# Fitting a minibinder to a bacterial DNA repair methyltransferase

The surface covered by this binder was a largely nonpolar stretch of helices and loops, rich in proline and glycine and bordered by charged side chains. It belonged to a bacterial methylated-DNA--protein-cysteine methyltransferase, and the 68-residue minibinder lay against it mainly through its second and third helices. Every complex described here was modeled, so the structures and binding outcomes are predictions, not measurements.

Target sequence: MACARQLKEYFDGTRRHFDLPLGPRGTEFQLRVWEALTQIPYGQTRSYRDIALAIGKPTAVRAVGAANGRNPLPIVVPCHRVIGSDGSLTGFAGGLEAKTRLLQLEGSLI

Starting binder: MMEKLLKEFKSFVKKKDYKGVMKVLQRAMVAFLDLVANGTITDKDYEDFMEILLLYAEFLAKHPEYNQ

Here is the predicted structure of the unmutated complex.
């Protein structure tokens, strides 16, 4: 069930967490990555390496990036909050411009 | 304005054109953010954009070959 109201509240600045019944389908690895994304607080970022460590697969950094880019629910599952260790903004399905603007909205990128 | 992008998105989903789906998703995100930034966004625009996101999720689930 989609909730356009929660999306409006996110962009109004009155919501920082989505309360939606999510059930994305994917491989077990993808599901573990996407679940880890949901734990990144609004206004914070993580590196792809941080996510690889969080799911117990520290050598899988590139695979984490691929899974991040295949997140089926961008914004709601916050794949925009994961960035490269060098600050690169690759791996977001919505494209670089949208990722930049979402990070700026959250105050995690100046 | 999002209604036009939603129709285009549905067209590429129906054709199973993954590259087209991805390009429209990216265009829809930028257009949506522009509407937010310039203050012209409507409740309908939020609903249409949310529908694009849900259709994208369904498309990826239905076509796991695009999900490697």
């Amino acid at each position: 069930m989609a909730c356009a109201r929660q999306l409006k509240e996110y962009f109004d600045g009155t919501r920082r967490h989505f309360d939606l019944p999510l059930g994305p389908r994917g491989t077990e690895f993808q599901l573990r990555v996407w679940e880890a994304l949901t734990q990144i607080p609004y206004g914070q970022t993580r590196s792809y390496r941080d996510i690889a460590l969080a799911i117990g697969k520290p050598t899988a950094v590139r695979a984490v990036g691929a899974a991040n880019g295949r997140n089926p629910l961008p914004i709601v599952v916050p794949c925009h909050r994961v960035i490269g260790s060098d600050g690169s903004l690759t791996g977001f399905a919505g494209g670089l411009e949208a990722k930049t603007r979402l990070l700026q909205l959250e105050g995690s990128l100046i | 304005m999002m209604e036009k992008l939603l129709k285009e998105f549905k067209s590429f989903v129906k054709k199973k054109d993954y590259k087209g789906v991805m390009k429209v998703l990216q265009r829809a995100m930028v257009a949506f953010l522009d509407l937010v930034a310039n203050g012209t966004i409507t409740d309908k625009d939020y609903e249409d954009f949310m529908e694009i996101l849900l259709l994208y999720a369904e498309f990826l689930a239905k076509h796991p070959e695009y999900n490697q």

Each new design was made from, and compared with, the best one so far, called the working design.

## The helical face around target F11

The first design changed F to L at position 32 and L to Y at position 35, and it ranked higher than the start. In the binder's second helix, F32 had rested against target L7 and F11, whereas L32 met only F11. Position 35 made no lasting contact with the target as either residue. The smaller leucine may have fitted more easily beside F11, but the two replacements were not tested separately. Both entered the working design.

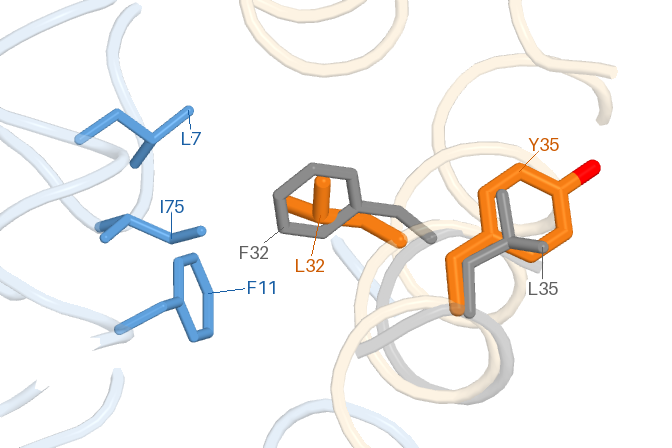
F to L at position 32 and L to Y at position 35 near target L7, F11 and I75, with old side chains gray, new ones orange and target residues blue. Throughout, dashed lines are the polar contacts of just the one model drawn; some don't hold up in repeat predictions, and the text doesn't count them.

Next came L to F at position 32, A to V at position 37, E to Q at position 47 and Y to D at position 56. This design ranked far lower and was dropped. Previously, binder L32 had met target F11, A37 had grazed R101, E47 had lain against A4, and Y56 had covered P72. The variant could not be placed reliably, so its contacts were unknown. Trading a ring for a charge beside proline may have been costly, while F32 had at least been tolerated in the starting binder.

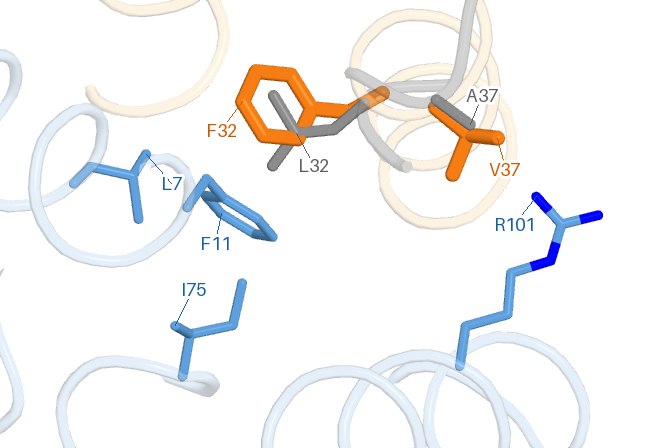
L to F at position 32 and A to V at position 37, with target L7, F11, I75 and R101.

Combining L to R at position 32 with E to K at position 47 also ranked far lower, and neither was kept. No trustworthy binding arrangement emerged. Both replacements put positive charge where the binder had touched nonpolar target residues, F11 and A4, on a helix that also carried K8. Burial or repulsion of those charges was a plausible cause.

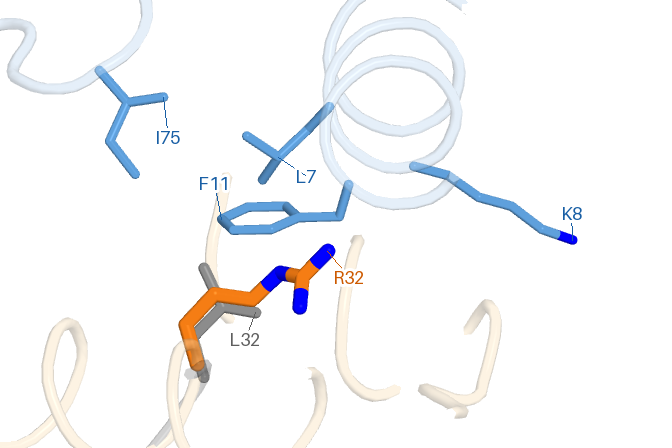
L to R at position 32, overlaid on the earlier design's pose, with target L7, K8, F11 and I75.

A design with L to V at position 33, Y to L at position 46, E to P at position 47 and N to E at position 67 fell far lower as well and was discarded. Its placement was again uncertain. Binder L33 had reached target F11, A98 and R101, Y46 had spanned L7, K8 and F11, and the N67 backbone had hydrogen-bonded to Q30. Shrinking the two broadly engaged side chains could have hollowed the interface, and proline could have distorted the third helix.

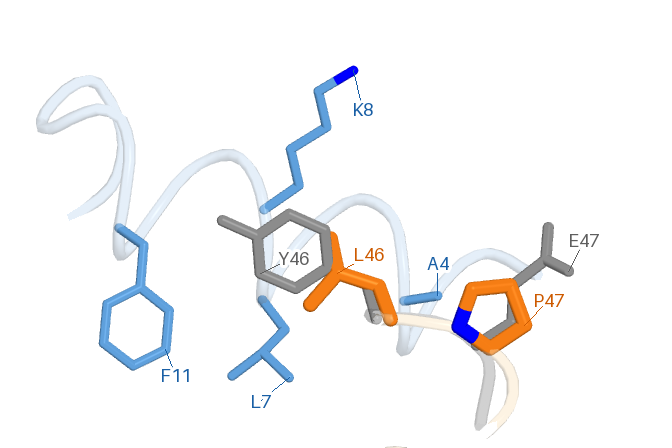
Y to L at position 46 and E to P at position 47, superimposed on the earlier pose, with target A4, L7, K8 and F11.

## The loops around target P72, A93 and R25

Changing A to W at position 57 gave a lower-ranking design, which was set aside. This alanine in the binder's third helix had only brushed target P72 and L73. Tryptophan pressed against both and reached G23. The extra contact did not pay off, perhaps because the rigid double ring was awkward to fit between these loops.

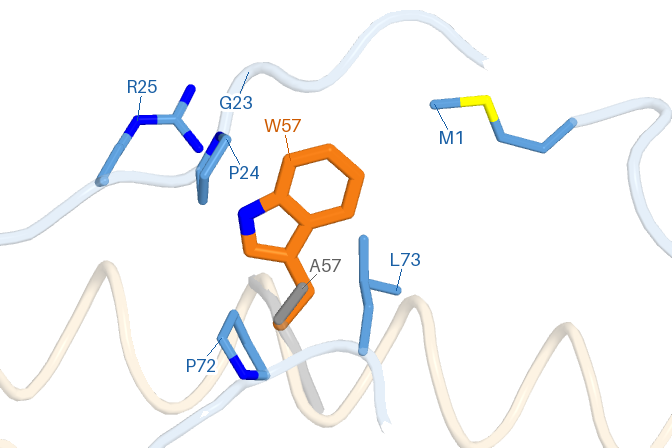
A to W at position 57, with target M1, G23, P24, R25, P72 and L73.

With Q to L at position 26, the design ranked lower, so glutamine stayed. From the binder's second helix, Q26 had hydrogen-bonded to the backbone of target A93 and lain along G94 and G95. Leucine retained only the G94 contact, although binder M29 gained one with P74. A glycine-rich loop exposes its backbone, which probably suited a polar amide better than a branched hydrocarbon.

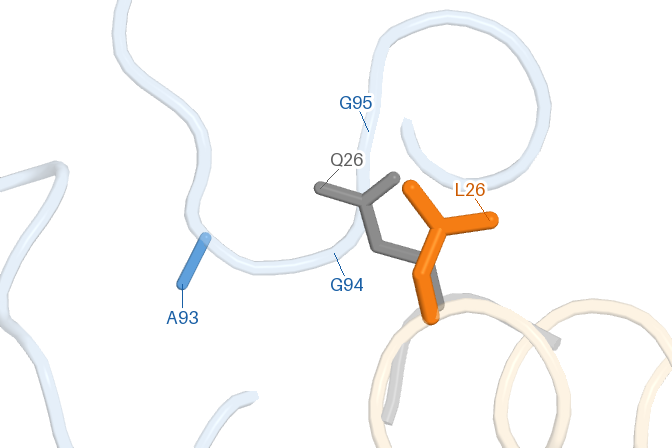
Q to L at position 26 beside target A93, G94 and G95.

The pair M to Q at position 1 and A to Y at position 57 left the ranking about level and was not adopted. Binder position 1 stayed clear of the target. Y57 contacted target G23, P72 and L73, as tryptophan had, and added a hydrogen bond to the G23 backbone. Elsewhere, binder M29 gained P74 and M50 lost L7. The hydrogen bond may have offset the cost of fitting a ring here.

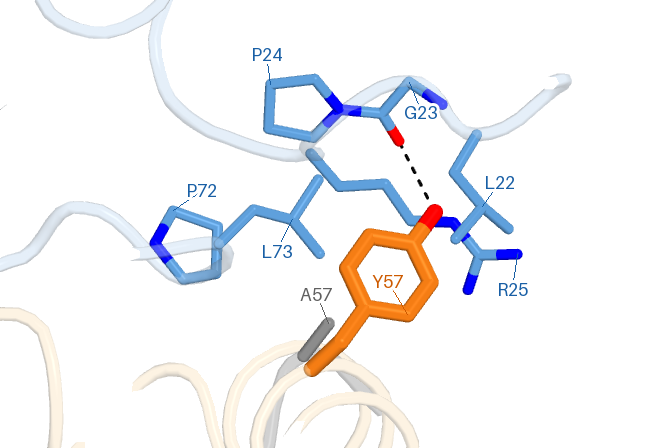
A to Y at position 57, with target L22, G23, P24, R25, P72 and L73.

Replacing M with V at position 22 made little difference to the ranking, and methionine remained. The shorter side chain in the binder's second helix only skimmed target A93, against which M22 had rested, while binder M29 picked up P74. The A93 contact appeared to matter little.

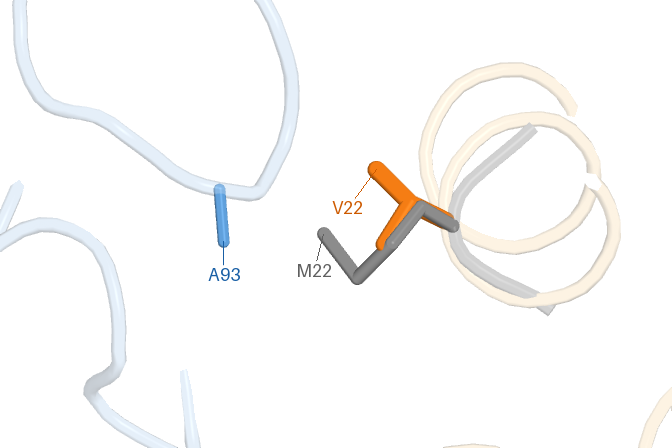
M to V at position 22 next to target A93.

M to N at position 22 together with A to S at position 61 also ranked about even and was left behind. Binder N22 lost touch with target A93, while S61 lay against R25 as alanine had. Binder L25 and A57 gained contacts with A93 and P72, respectively, but the hydrogen bonds from Q26 to target A93 and from N67 to target Q30 disappeared. Neither bond therefore seemed indispensable.

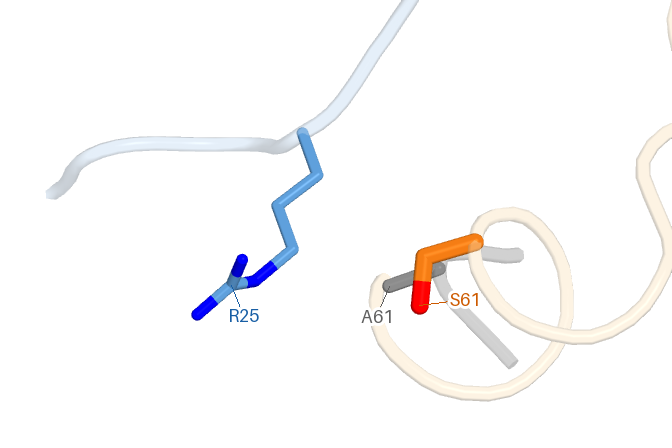
A to S at position 61 beside target R25.

The ranking held roughly steady for A to V at position 61, so the working design was unchanged. Valine met target R25 just as alanine and serine had, suggesting that this end of the binder's third helix accepted various small side chains.

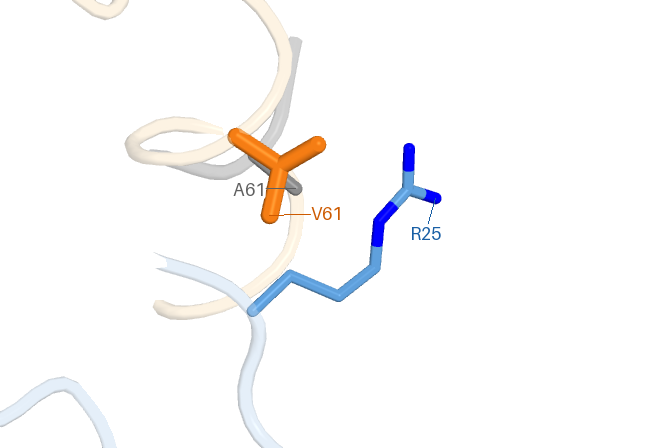
A to V at position 61 beside target R25.

## Along the binder's third helix

Another design carried M to Y at position 50, Y to M at position 56, A to G at position 57 and L to N at position 60. It ranked lower and was not kept. Binder Y50 retained methionine's contacts with target C3 and L7 but lost A4, and neighboring E47 and F49 lost A4 and L7, respectively. M56, G57 and N60 only grazed target P72, which Y56 and L60 had covered. New contacts from binder Y18 and N67 to target R70 did not compensate. Crowding at position 50 and thinner cover over P72 were both possible explanations.

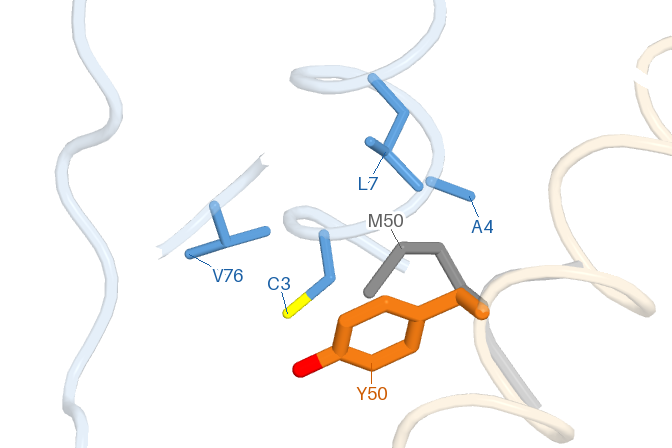
M to Y at position 50, with target C3, A4, L7 and V76.

M to A at position 50, made alone, ranked higher and became part of the working design. Methionine had touched target C3, A4 and L7. Alanine kept C3 and A4, gave up L7 and gained M1, while binder A57 settled against P72. A small, helix-favoring residue probably let the binder sit more comfortably against the target's first helix, a reading consistent with the earlier tyrosine result.

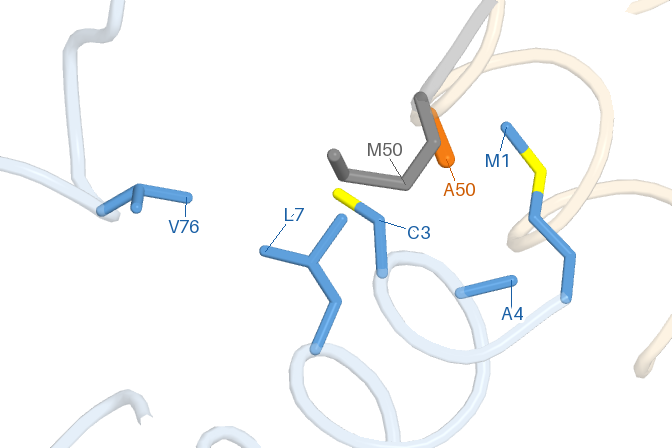
M to A at position 50, with target M1, C3, A4, L7 and V76.

## The proline-rich loop and the interface rim

The following design made L to F at position 25, Y to R at position 56, A to L at position 57 and N to I at position 67. It ranked higher, and all were carried forward. Binder L25 had merely brushed target A93, but F25 lay against P74 and G94. R56 preserved tyrosine's contacts with P72 and P74 and added hydrogen bonds to the backbone of N71 and P72, where carbonyl groups are natural partners for arginine.

Binder L57 extended alanine's reach from target P72 and L73 to L22 and P24, perhaps fitting where the aromatic rings had been less comfortable. In the binder's terminal loop, I67 firmed up weak contacts, resting on target R70 and hydrogen-bonding through its backbone to Q30. Binder L54 also gained target L22, while M22 and L53 lost contacts and Q26 lost its hydrogen bond. No single replacement could be credited.

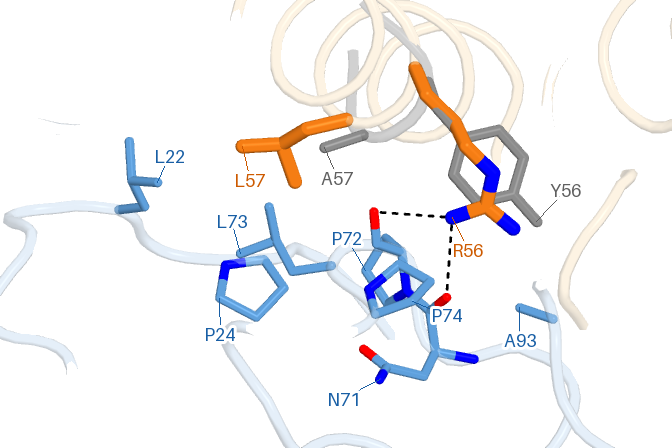
Y to R at position 56 and A to L at position 57, with target L22, P24, N71, P72, L73, P74 and A93.

A lower rank followed F to V at position 25, V to I at position 36, A to L at position 37 and Y to M at position 66, and none was retained. Binder V25 lost target G94 and scarcely reached P74. I36 still met F11, while positions 37 and 66 still only skimmed R101 and R70. Target P74 lost binder R56 but gained M29 and L53. Removing the ring at position 25 was the clearest local change, though it was not isolated.

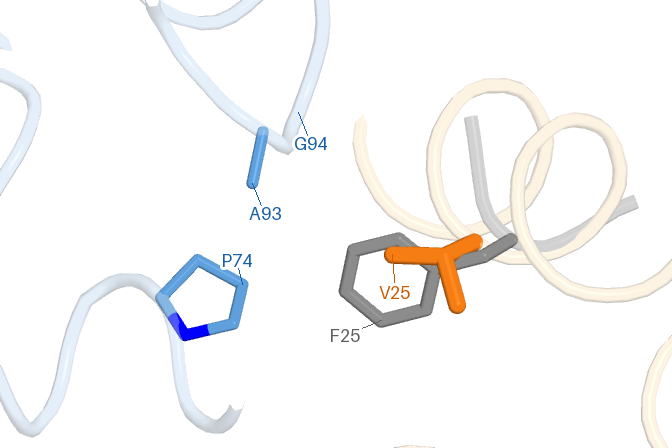
F to V at position 25, with target P74, A93 and G94.

F to L at position 25 with D to W at position 43 ranked lower and was passed over. Binder L25 kept target P74 but lost G94. W43 lay against target A4, R5 and K8, at the expense of aspartate's salt bridge to K8. Binder E47 and R56 also lost contacts, while L53 gained one. Either the missing ring or the missing charge pair could have explained the decline.

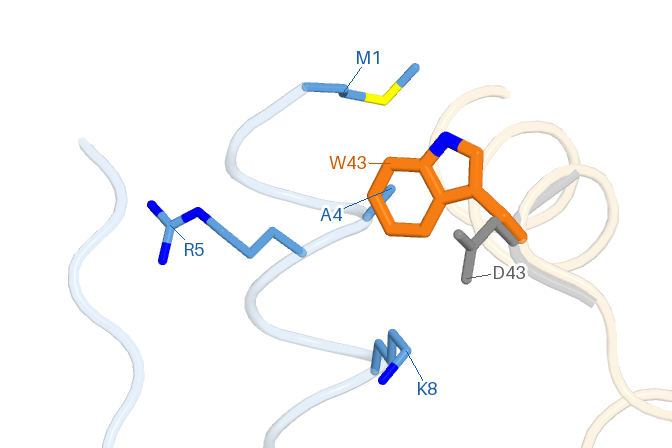
D to W at position 43, with target M1, A4, R5 and K8.

For E to S at position 51, the ranking was essentially unchanged, and glutamate stayed. Both side chains only grazed target M1, as expected for a peripheral position on the binder.

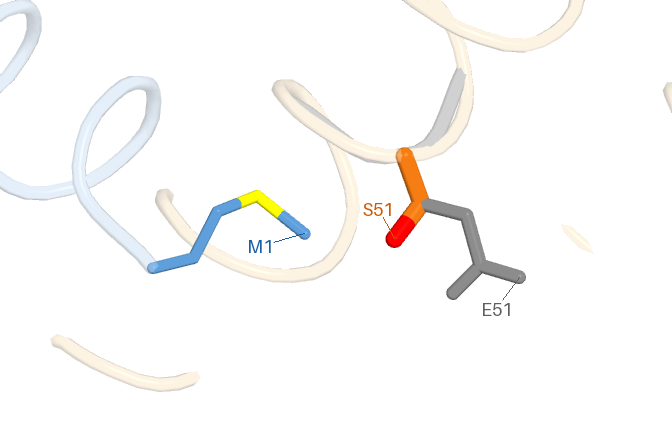
E to S at position 51 near target M1.

## What this target wants from a binder

The best design overall ranked far higher than the start and had a confidently predicted interface. It carried F25, L32, Y35, A50, R56, L57 and I67.

Final binder: MMEKLLKEFKSFVKKKDYKGVMKVFQRAMVALLDYVANGTITDKDYEDFAEILLLRLEFLAKHPEYIQ

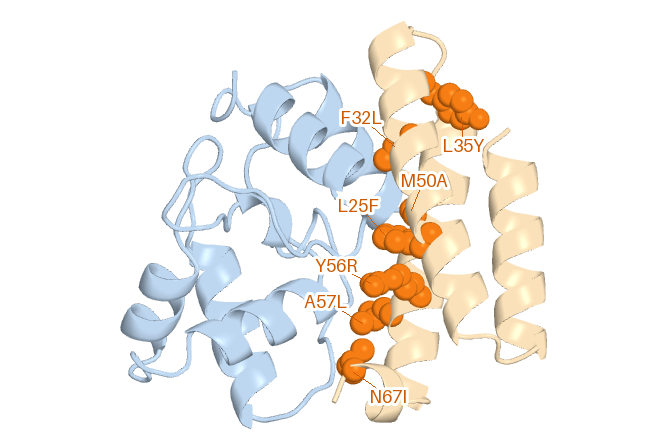
The whole final complex, with the target pale blue, the binder pale orange and side chains that differ from the start as orange spheres.

The predictions favored a nonpolar center, with binder L32, L33, V36 and Y46 around target F11, F49 against L7 and I75, and M29 among I75, F92, G94 and A98. At the edges, binder D34 and D43 paired with target R101 and K8. The clearest preferences, each tested alone, were alanine over methionine at binder position 50 and glutamine over leucine at position 26.

Over the target's prolines, the favored combination was an aromatic ring at binder position 25, a long hydrogen-bond donor at 56 and leucine at 57, supported by L60 and I67, although this evidence came from grouped replacements. Binder positions 22, 51 and 61 tolerated the changes tried.

The models argued against tryptophan at binder position 57. Less directly, they disfavored positive charge at 32 and 47, proline within the third helix, aspartate at 56, loss of the acid at 43, and smaller side chains at 25, 33 and 46. Additional contacts alone did not ensure better predicted binding, and a smaller side chain sometimes served better.